A lone histidine sits among the acidic side chains of a helix on this target, a metallopeptidase family protein from Bacillota. A short strand and nearby loops complete the site, and the binder is a nanobody of 124 residues.

Target sequence: MGNLNEKYTIDDVHDMLEEIADTIPDVLFEDLQGGIVLIESAKMHPKSINNNLYINGEYVRNNMYNLIRIYYGSIIKTKGHLPRQQFKDKLEEVLIHEFRHHIEFKCNDFSLIKEDKEYIKKYLERYGK

Starting nanobody: DVQLVESGGGLVQPGGSLRLSCAYSGSGIKFFRHDWYRQAPGKERELVAGIIVNEGGAADSTNYADSVKGRFTISRDSAKNTVYLQMNSLKPEDTAVYYCNAESRRGLISITYWGQGTQVTVSS

Predicted complex (target, then binder):
Amino acid sequence: MGNLNEKYTIDDVHDMLEEIADTIPDVLFEDLQGGIVLIESAKMHPKSINNNLYINGEYVRNNMYNLIRIYYGSIIKTKGHLPRQQFKDKLEEVLIHEFRHHIEFKCNDFSLIKEDKEYIKKYLERYGK
Amino acid sequence: DVQLVESGGGLVQPGGSLRLSCAYSGSGIKFFRHDWYRQAPGKERELVAGIIVNEGGAADSTNYADSVKGRFTISRDSAKNTVYLQMNSLKPEDTAVYYCNAESRRGLISITYWGQGTQVTVSS
């Protein structure tokens, strides 16, 4: 039987993210050469006041590849108290938010074809956009 | 447990050279990518060079930030579990803490591991 000291480990979060990622259409992964990277540390928002504004995820474009970073440390500090399903729902929200940034970049770059845009739009509407 | 240990940093004059080493370990963990990052004071950590491990004897794939192309070379010695960064023609703007990074993959999600960093200072 677990206790409060057995919070979600980085391996637990990895497994949850794998389950979530399996539901994401392959087309959303196009041009995401760096993939999805889970990082043990937390990241503080530059405008944080009293160390209370964490960055849970980010979409990164650099001169080599595009990638999504998910900060385990940030998510544990802000959501680690939640029951498992609620916690997993928050992980999904974070990941899908970063995929929206990726799609917005691709749309501005005109790299998506019309058929993919319609499919992605329909998929994202399931998450309130 | 995964451990990454950087070494080879130090003080060097402009135009000089240094070779950084990153020794990595982790029983049962297969790393598919190794990167070098650097962080100058007051700046964000930036990707400098990367190497993607190719199995089966094919040459590893490498890539570099524009600011270091032609001056830096990343390489790997699998027998020693070590990744190197050969830094030539060093400039004052190369002054930073250099971090090695390794990524393991288990499905669609990578897990990234970091070393503690080694200081490189380029000044006269």

All structures and outcomes here are computed from models of the complex, not measured. Numbering runs sequentially along each chain, without an antibody scheme. Substitutions are always in the binder, and each variant is compared with the baseline, the best design so far.

Problem: The starting design has no reliable pose, so no contacts can be assigned to R33 in CDR1 or R106 in CDR3. What does R33T/R106T do?

Solution: It ranks lower and is discarded. Its pose is also uncertain, so there are no contacts to explain the result.

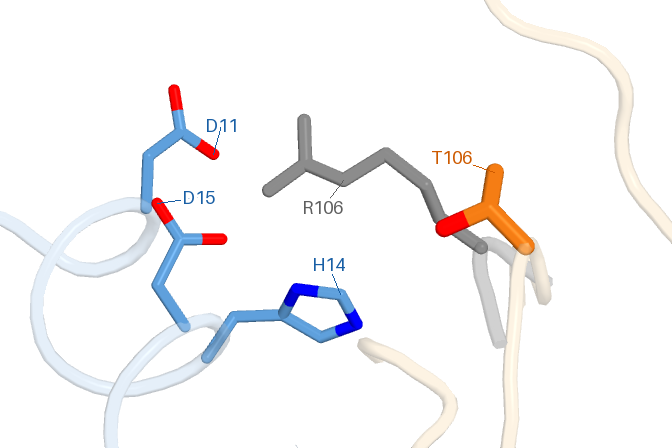
R106T near target D11, H14 and D15, with the old side chain gray, the new one orange and target residues blue. The close-ups each come from a single predicted structure, whose polar contacts are dashed; the description keeps to bonds found in a majority of the models.

Problem: L108 in CDR3 likewise has no assignable partners. How does L108K fare?

Solution: It is expected to help and becomes the baseline. A credible pose appears, in which K108 makes a backbone hydrogen bond to target E18, rests against A21 and forms a salt bridge with D22. A positive charge probably suits this acidic helix.

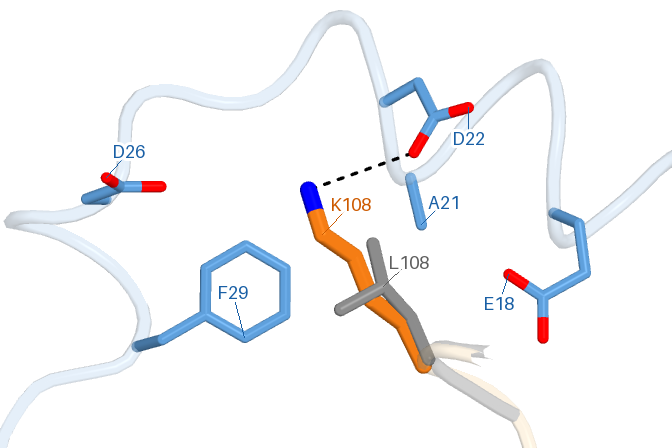
L108K with target E18, A21, D22, D26 and F29.

Problem: In CDR3, R106 grazes target H14 and E18, and G107 grazes E18. What follows from R106K/G107I?

Solution: The pair is predicted to be neutral and is not kept. K106 lies against target H14 and pairs with D15, while I107 meets E18 through packing and a backbone hydrogen bond. Binder K108 trades target D22 for D26 and reaches F29, but binder I111 leaves target I10. Gains and losses may cancel.

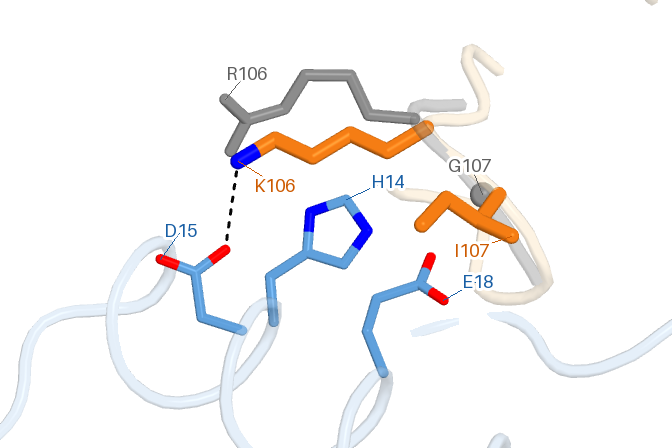
R106K/G107I with target H14, D15 and E18.

Problem: K108 engages target E18, A21 and D22. T112, also in CDR3, touches target V37 and shares backbone hydrogen bonding with L38. What about K108L/T112I?

Solution: The predicted effect is negative, and the pose becomes uncertain. Restoring the starting leucine removes the charge that met target D22, a likely cause, although this variant alone cannot clear T112I.

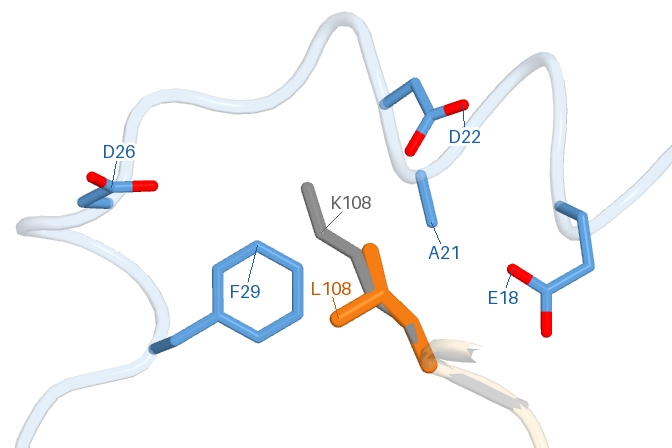
K108L with target E18, A21, D22, D26 and F29.

Problem: E103 in CDR3 only brushes target V37. Does shortening it with E103D matter?

Solution: The rank hardly moves, so the baseline stands. D103 still brushes target V37. Binder R33 gains packing and a hydrogen bond with the backbone of target G34, while binder T112 slips off V37. Position 103 seems peripheral.

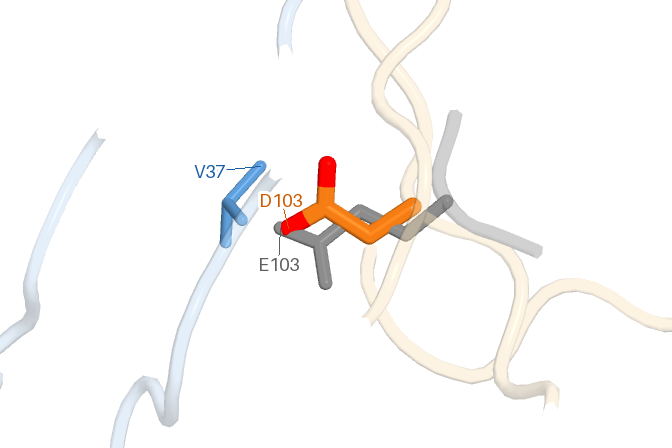
E103D with target V37.

Problem: K108 lies over target A21, bonded to E18 and paired with D22. How does K108M compare?

Solution: It is inferior by the score, with no dependable pose. Methionine is long and flexible like lysine but uncharged, which suggests that reach alone is insufficient here.

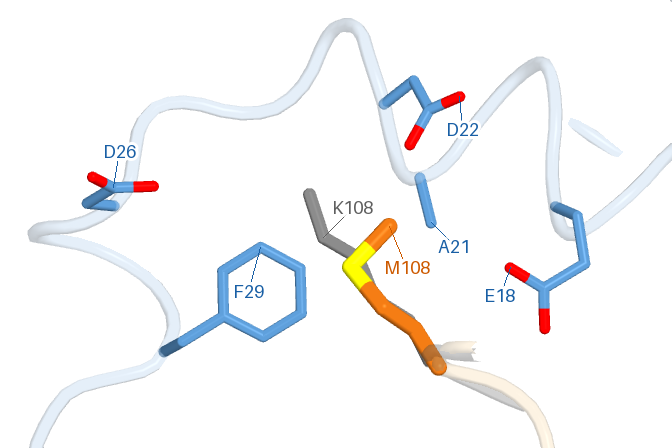
K108M with target E18, A21, D22, D26 and F29.

Problem: S104 in CDR3 has no lasting target contact, while T112 runs alongside target V37 and L38. What does S104T/T112I do?

Solution: The predicted effect is negligible, and neither substitution is kept. T104 stays clear of the target, and I112 preserves the threonine's packing and backbone bonding. This tolerance points to K108L as the cause of the earlier K108L/T112I decline.

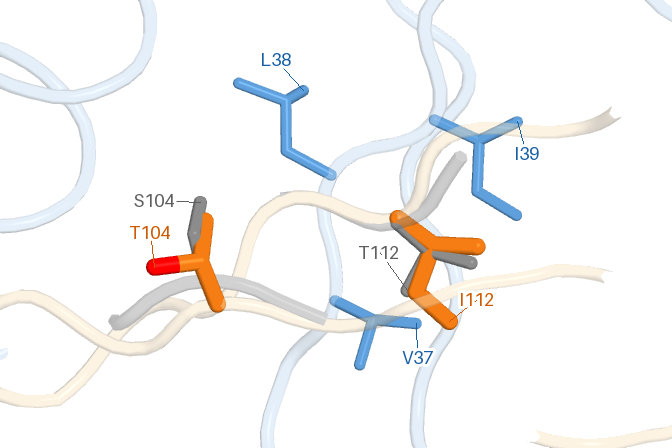
S104T/T112I with target V37, L38 and I39.

Problem: In CDR3, I109 nestles among target H14, L17, E18 and I36, with backbone hydrogen bonds to H14 and E18. S110 pairs its backbone with target I36 and L38 and touches V37. What is expected of I109Q/S110H?

Solution: It is expected to hurt badly, and no trustworthy pose remains. Glutamine brings a polar group into a partly hydrophobic pocket, and histidine may crowd the strand. Either could be responsible.

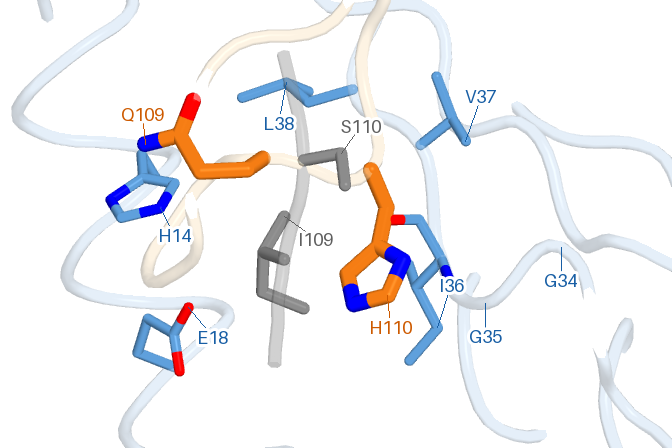
I109Q/S110H overlaid on the baseline pose, with target H14, E18, G34, G35, I36, V37 and L38.

Problem: I109 sits between the target's helix, at H14, L17 and E18, and its strand, at I36. How does I109Y rank?

Solution: Far lower, and the pose is no longer reliable. This single substitution shows that position 109 is sensitive in the models. Tyrosine's ring and hydroxyl probably fit poorly in a space that suits isoleucine.

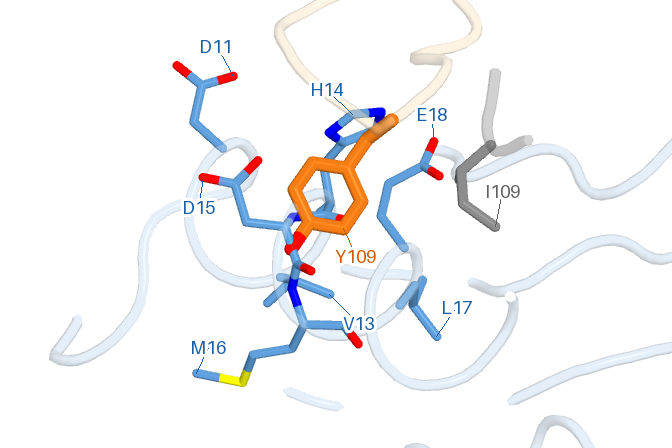
I109Y overlaid on the baseline pose, with target D11 and V13 through E18.

Problem: K108 contacts target E18 and A21 and offers its charge to D22. What happens with K108R?

Solution: It is predicted to be neutral, so lysine stays. R108 keeps the target E18 and A21 contacts, adds F29 and forms its salt bridge with D26, while binder R106 gains a hydrogen bond to target H14. Both basic residues outrank leucine and methionine, so charge appears to be what counts.

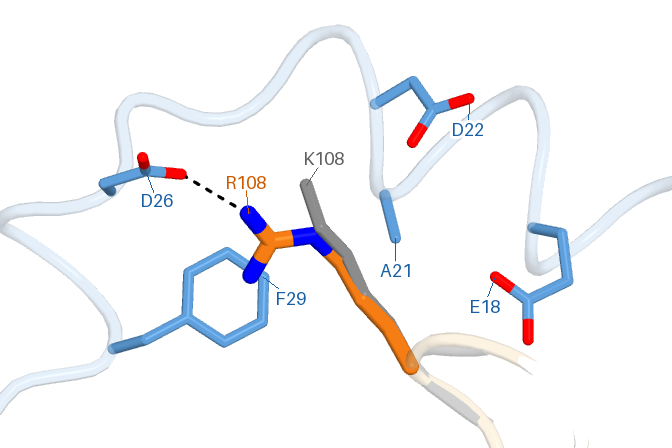
K108R with target E18, A21, D22, D26 and F29.

Problem: G107 lightly touches target E18, and T112 lies along target V37 and L38. What does G107D/T112R bring?

Solution: The variant ranks about level and is set aside. D107 makes a backbone hydrogen bond to target E18 but sits near the like charges of E18 and D22. R112 keeps the strand contacts while approaching target R69. New contacts from binder R106 to target H14 and binder K108 to target F29 may offset the repulsion.

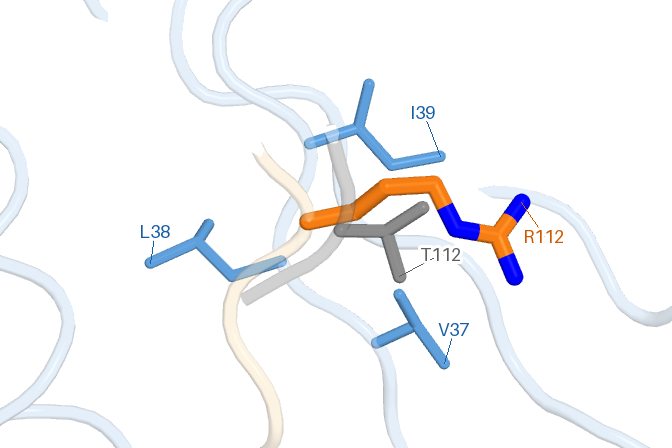
T112R with target V37, L38 and I39.

Problem: G107 has only its faint contact with target E18, and I109 occupies the pocket of target H14, L17, E18 and I36. How does G107A/I109K fare?

Solution: It is predicted to be strongly deleterious, leaving no credible pose. Since position 107 has accepted isoleucine and aspartate in other pairs, the likelier cause is burying a lysine at 109.

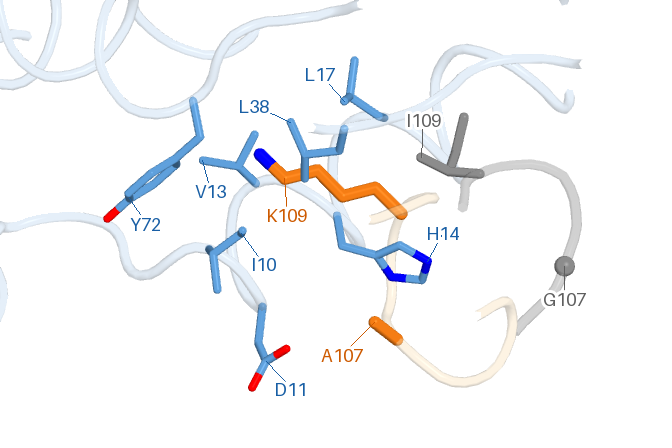
G107A/I109K overlaid on the baseline pose, with target I10, D11, V13, H14, L17, L38 and Y72.

Problem: T112 touches target V37 and bonds to the L38 backbone. What does T112R do alone?

Solution: The rank is essentially unchanged, and threonine remains. R112 holds the same contacts despite nearby target R69. Threonine, isoleucine and arginine all serve, probably because backbone bonding depends little on this side chain.

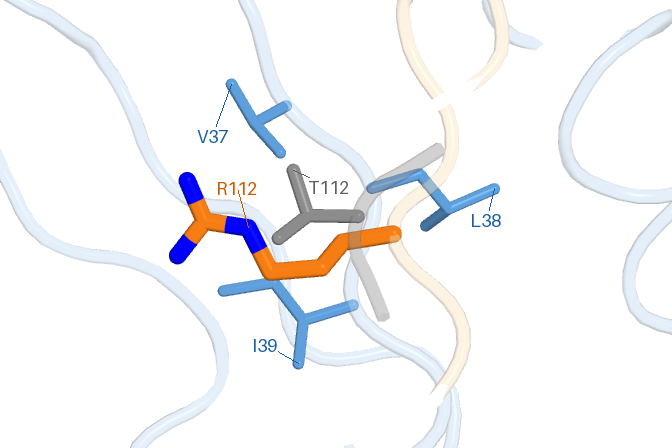
T112R with target V37, L38 and I39.

Problem: H34 in the binder's CDR1 makes no consistent target contact, and G107 skims target E18. What is the effect of H34F/G107R?

Solution: The pair is superior by the score and becomes the baseline. R107 packs against target E18, makes a backbone hydrogen bond to it and forms salt bridges with E18 and D22, though binder I111 loses target I10. Binder F34 stays away from the target. The added charge is a plausible reason, but neither substitution is tested alone.

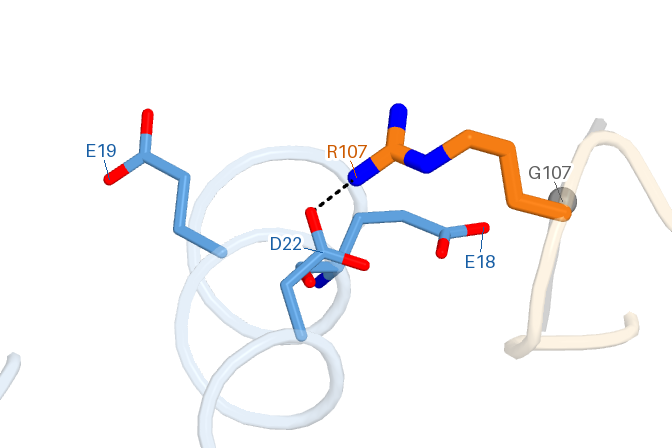
G107R with target E18, E19 and D22.

Problem: I109 fills its pocket beside target H14, L17, E18 and I36, and S110 follows the target strand from I36 to L38. What comes of I109V/S110D?

Solution: The predicted effect is strongly negative, and confidence in the pose is lost. Valine may underfill the pocket, and aspartate may be unwelcome beside the strand, but the pair cannot separate these explanations.

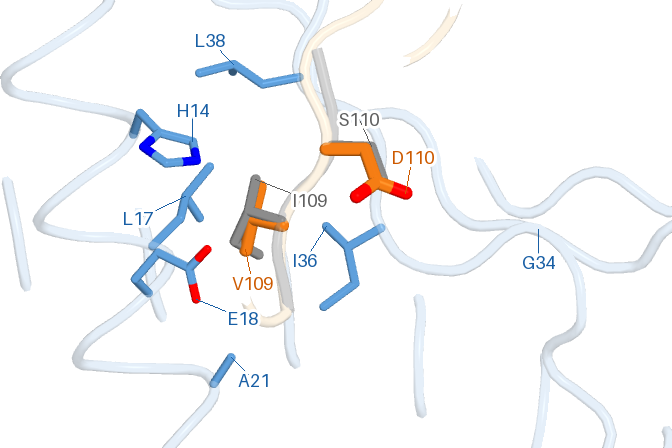
I109V/S110D with target H14, L17, E18, A21, G34, I36 and L38.

Problem: Binder R33 rests on target G34 and Y65, while G50 in CDR2 scarcely reaches target M64 and Y65. How does R33L/G50L compare?

Solution: It ranks far higher and is carried forward. L50 packs against target M64 and Y65, while L33 only grazes target Q33, G34 and Y65. Binder Y37 replaces binder D35 in hydrogen bonding to Y65, and binder N63 bonds to the M64 backbone. Binder K108 loses its salt bridge to target D22. Leucine probably fills a gap left by glycine, although the credit cannot be divided between the substitutions.

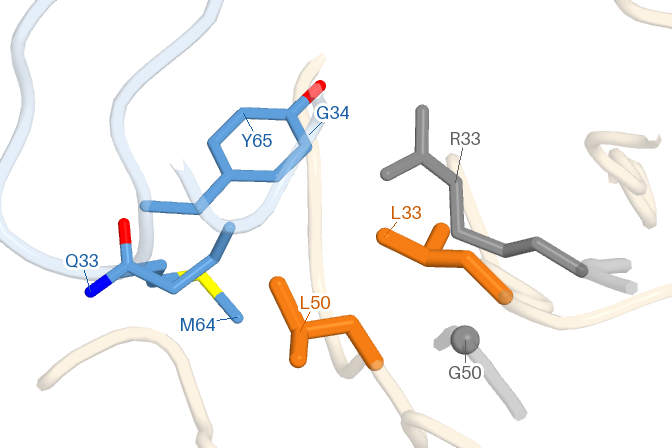
R33L/G50L with target Q33, G34, M64 and Y65.

Problem: S110 touches target V37 and pairs with the backbone of I36 and L38. What does S110D do by itself?

Solution: It is expected to hurt greatly and is rejected. D110 keeps the serine's contacts, while binder K108 regains target D22 and loses F29, so the contacts do little to explain the drop. Holding a charged carboxylate against the strand may be costly. I109V therefore need not be to blame for the earlier paired result.

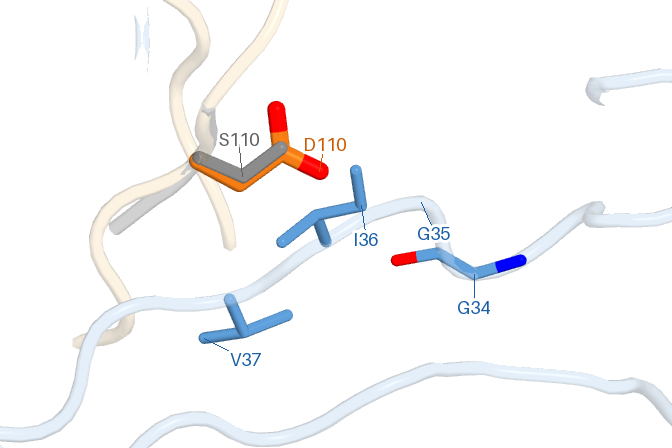
S110D with target G34, G35, I36 and V37.

The best design overall carries R33L/H34F/G50L/G107R/L108K. It ranks far above the start and has a confidently predicted interface.

Final nanobody: DVQLVESGGGLVQPGGSLRLSCAYSGSGIKFFLFDWYRQAPGKERELVALIIVNEGGAADSTNYADSVKGRFTISRDSAKNTVYLQMNSLKPEDTAVYYCNAESRRRKISITYWGQGTQVTVSS

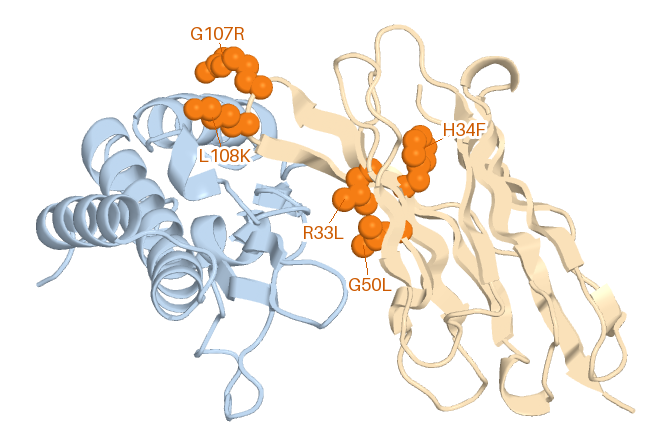
The final complex, with the target pale blue, the binder pale orange and side chains that differ from the start as orange spheres.

The predictions favor a basic CDR3 along the target's acidic helix, with binder R106 meeting target H14 and D15, R107 meeting E18 and D22, and K108 reaching A21, D26 and F29. The evidence for charge is clearest at 108, where lysine or arginine is preferred to leucine or methionine. Binder I109 appears to anchor the loop among target H14, L17, E18 and I36, while a small, uncharged S110 pairs with the strand. Binder positions 103, 104 and 112 tolerate the changes tried.

The models also favor nonpolar cover for target M64 and Y65 from binder L47 and L50, supported by hydrogen bonds from framework Y37 and N63, with binder I52 against target Q33. They argue most directly against tyrosine at 109 and aspartate at 110. Glutamine, lysine or valine at 109 and histidine at 110 also call for caution, though each appears only within a low-ranking pair.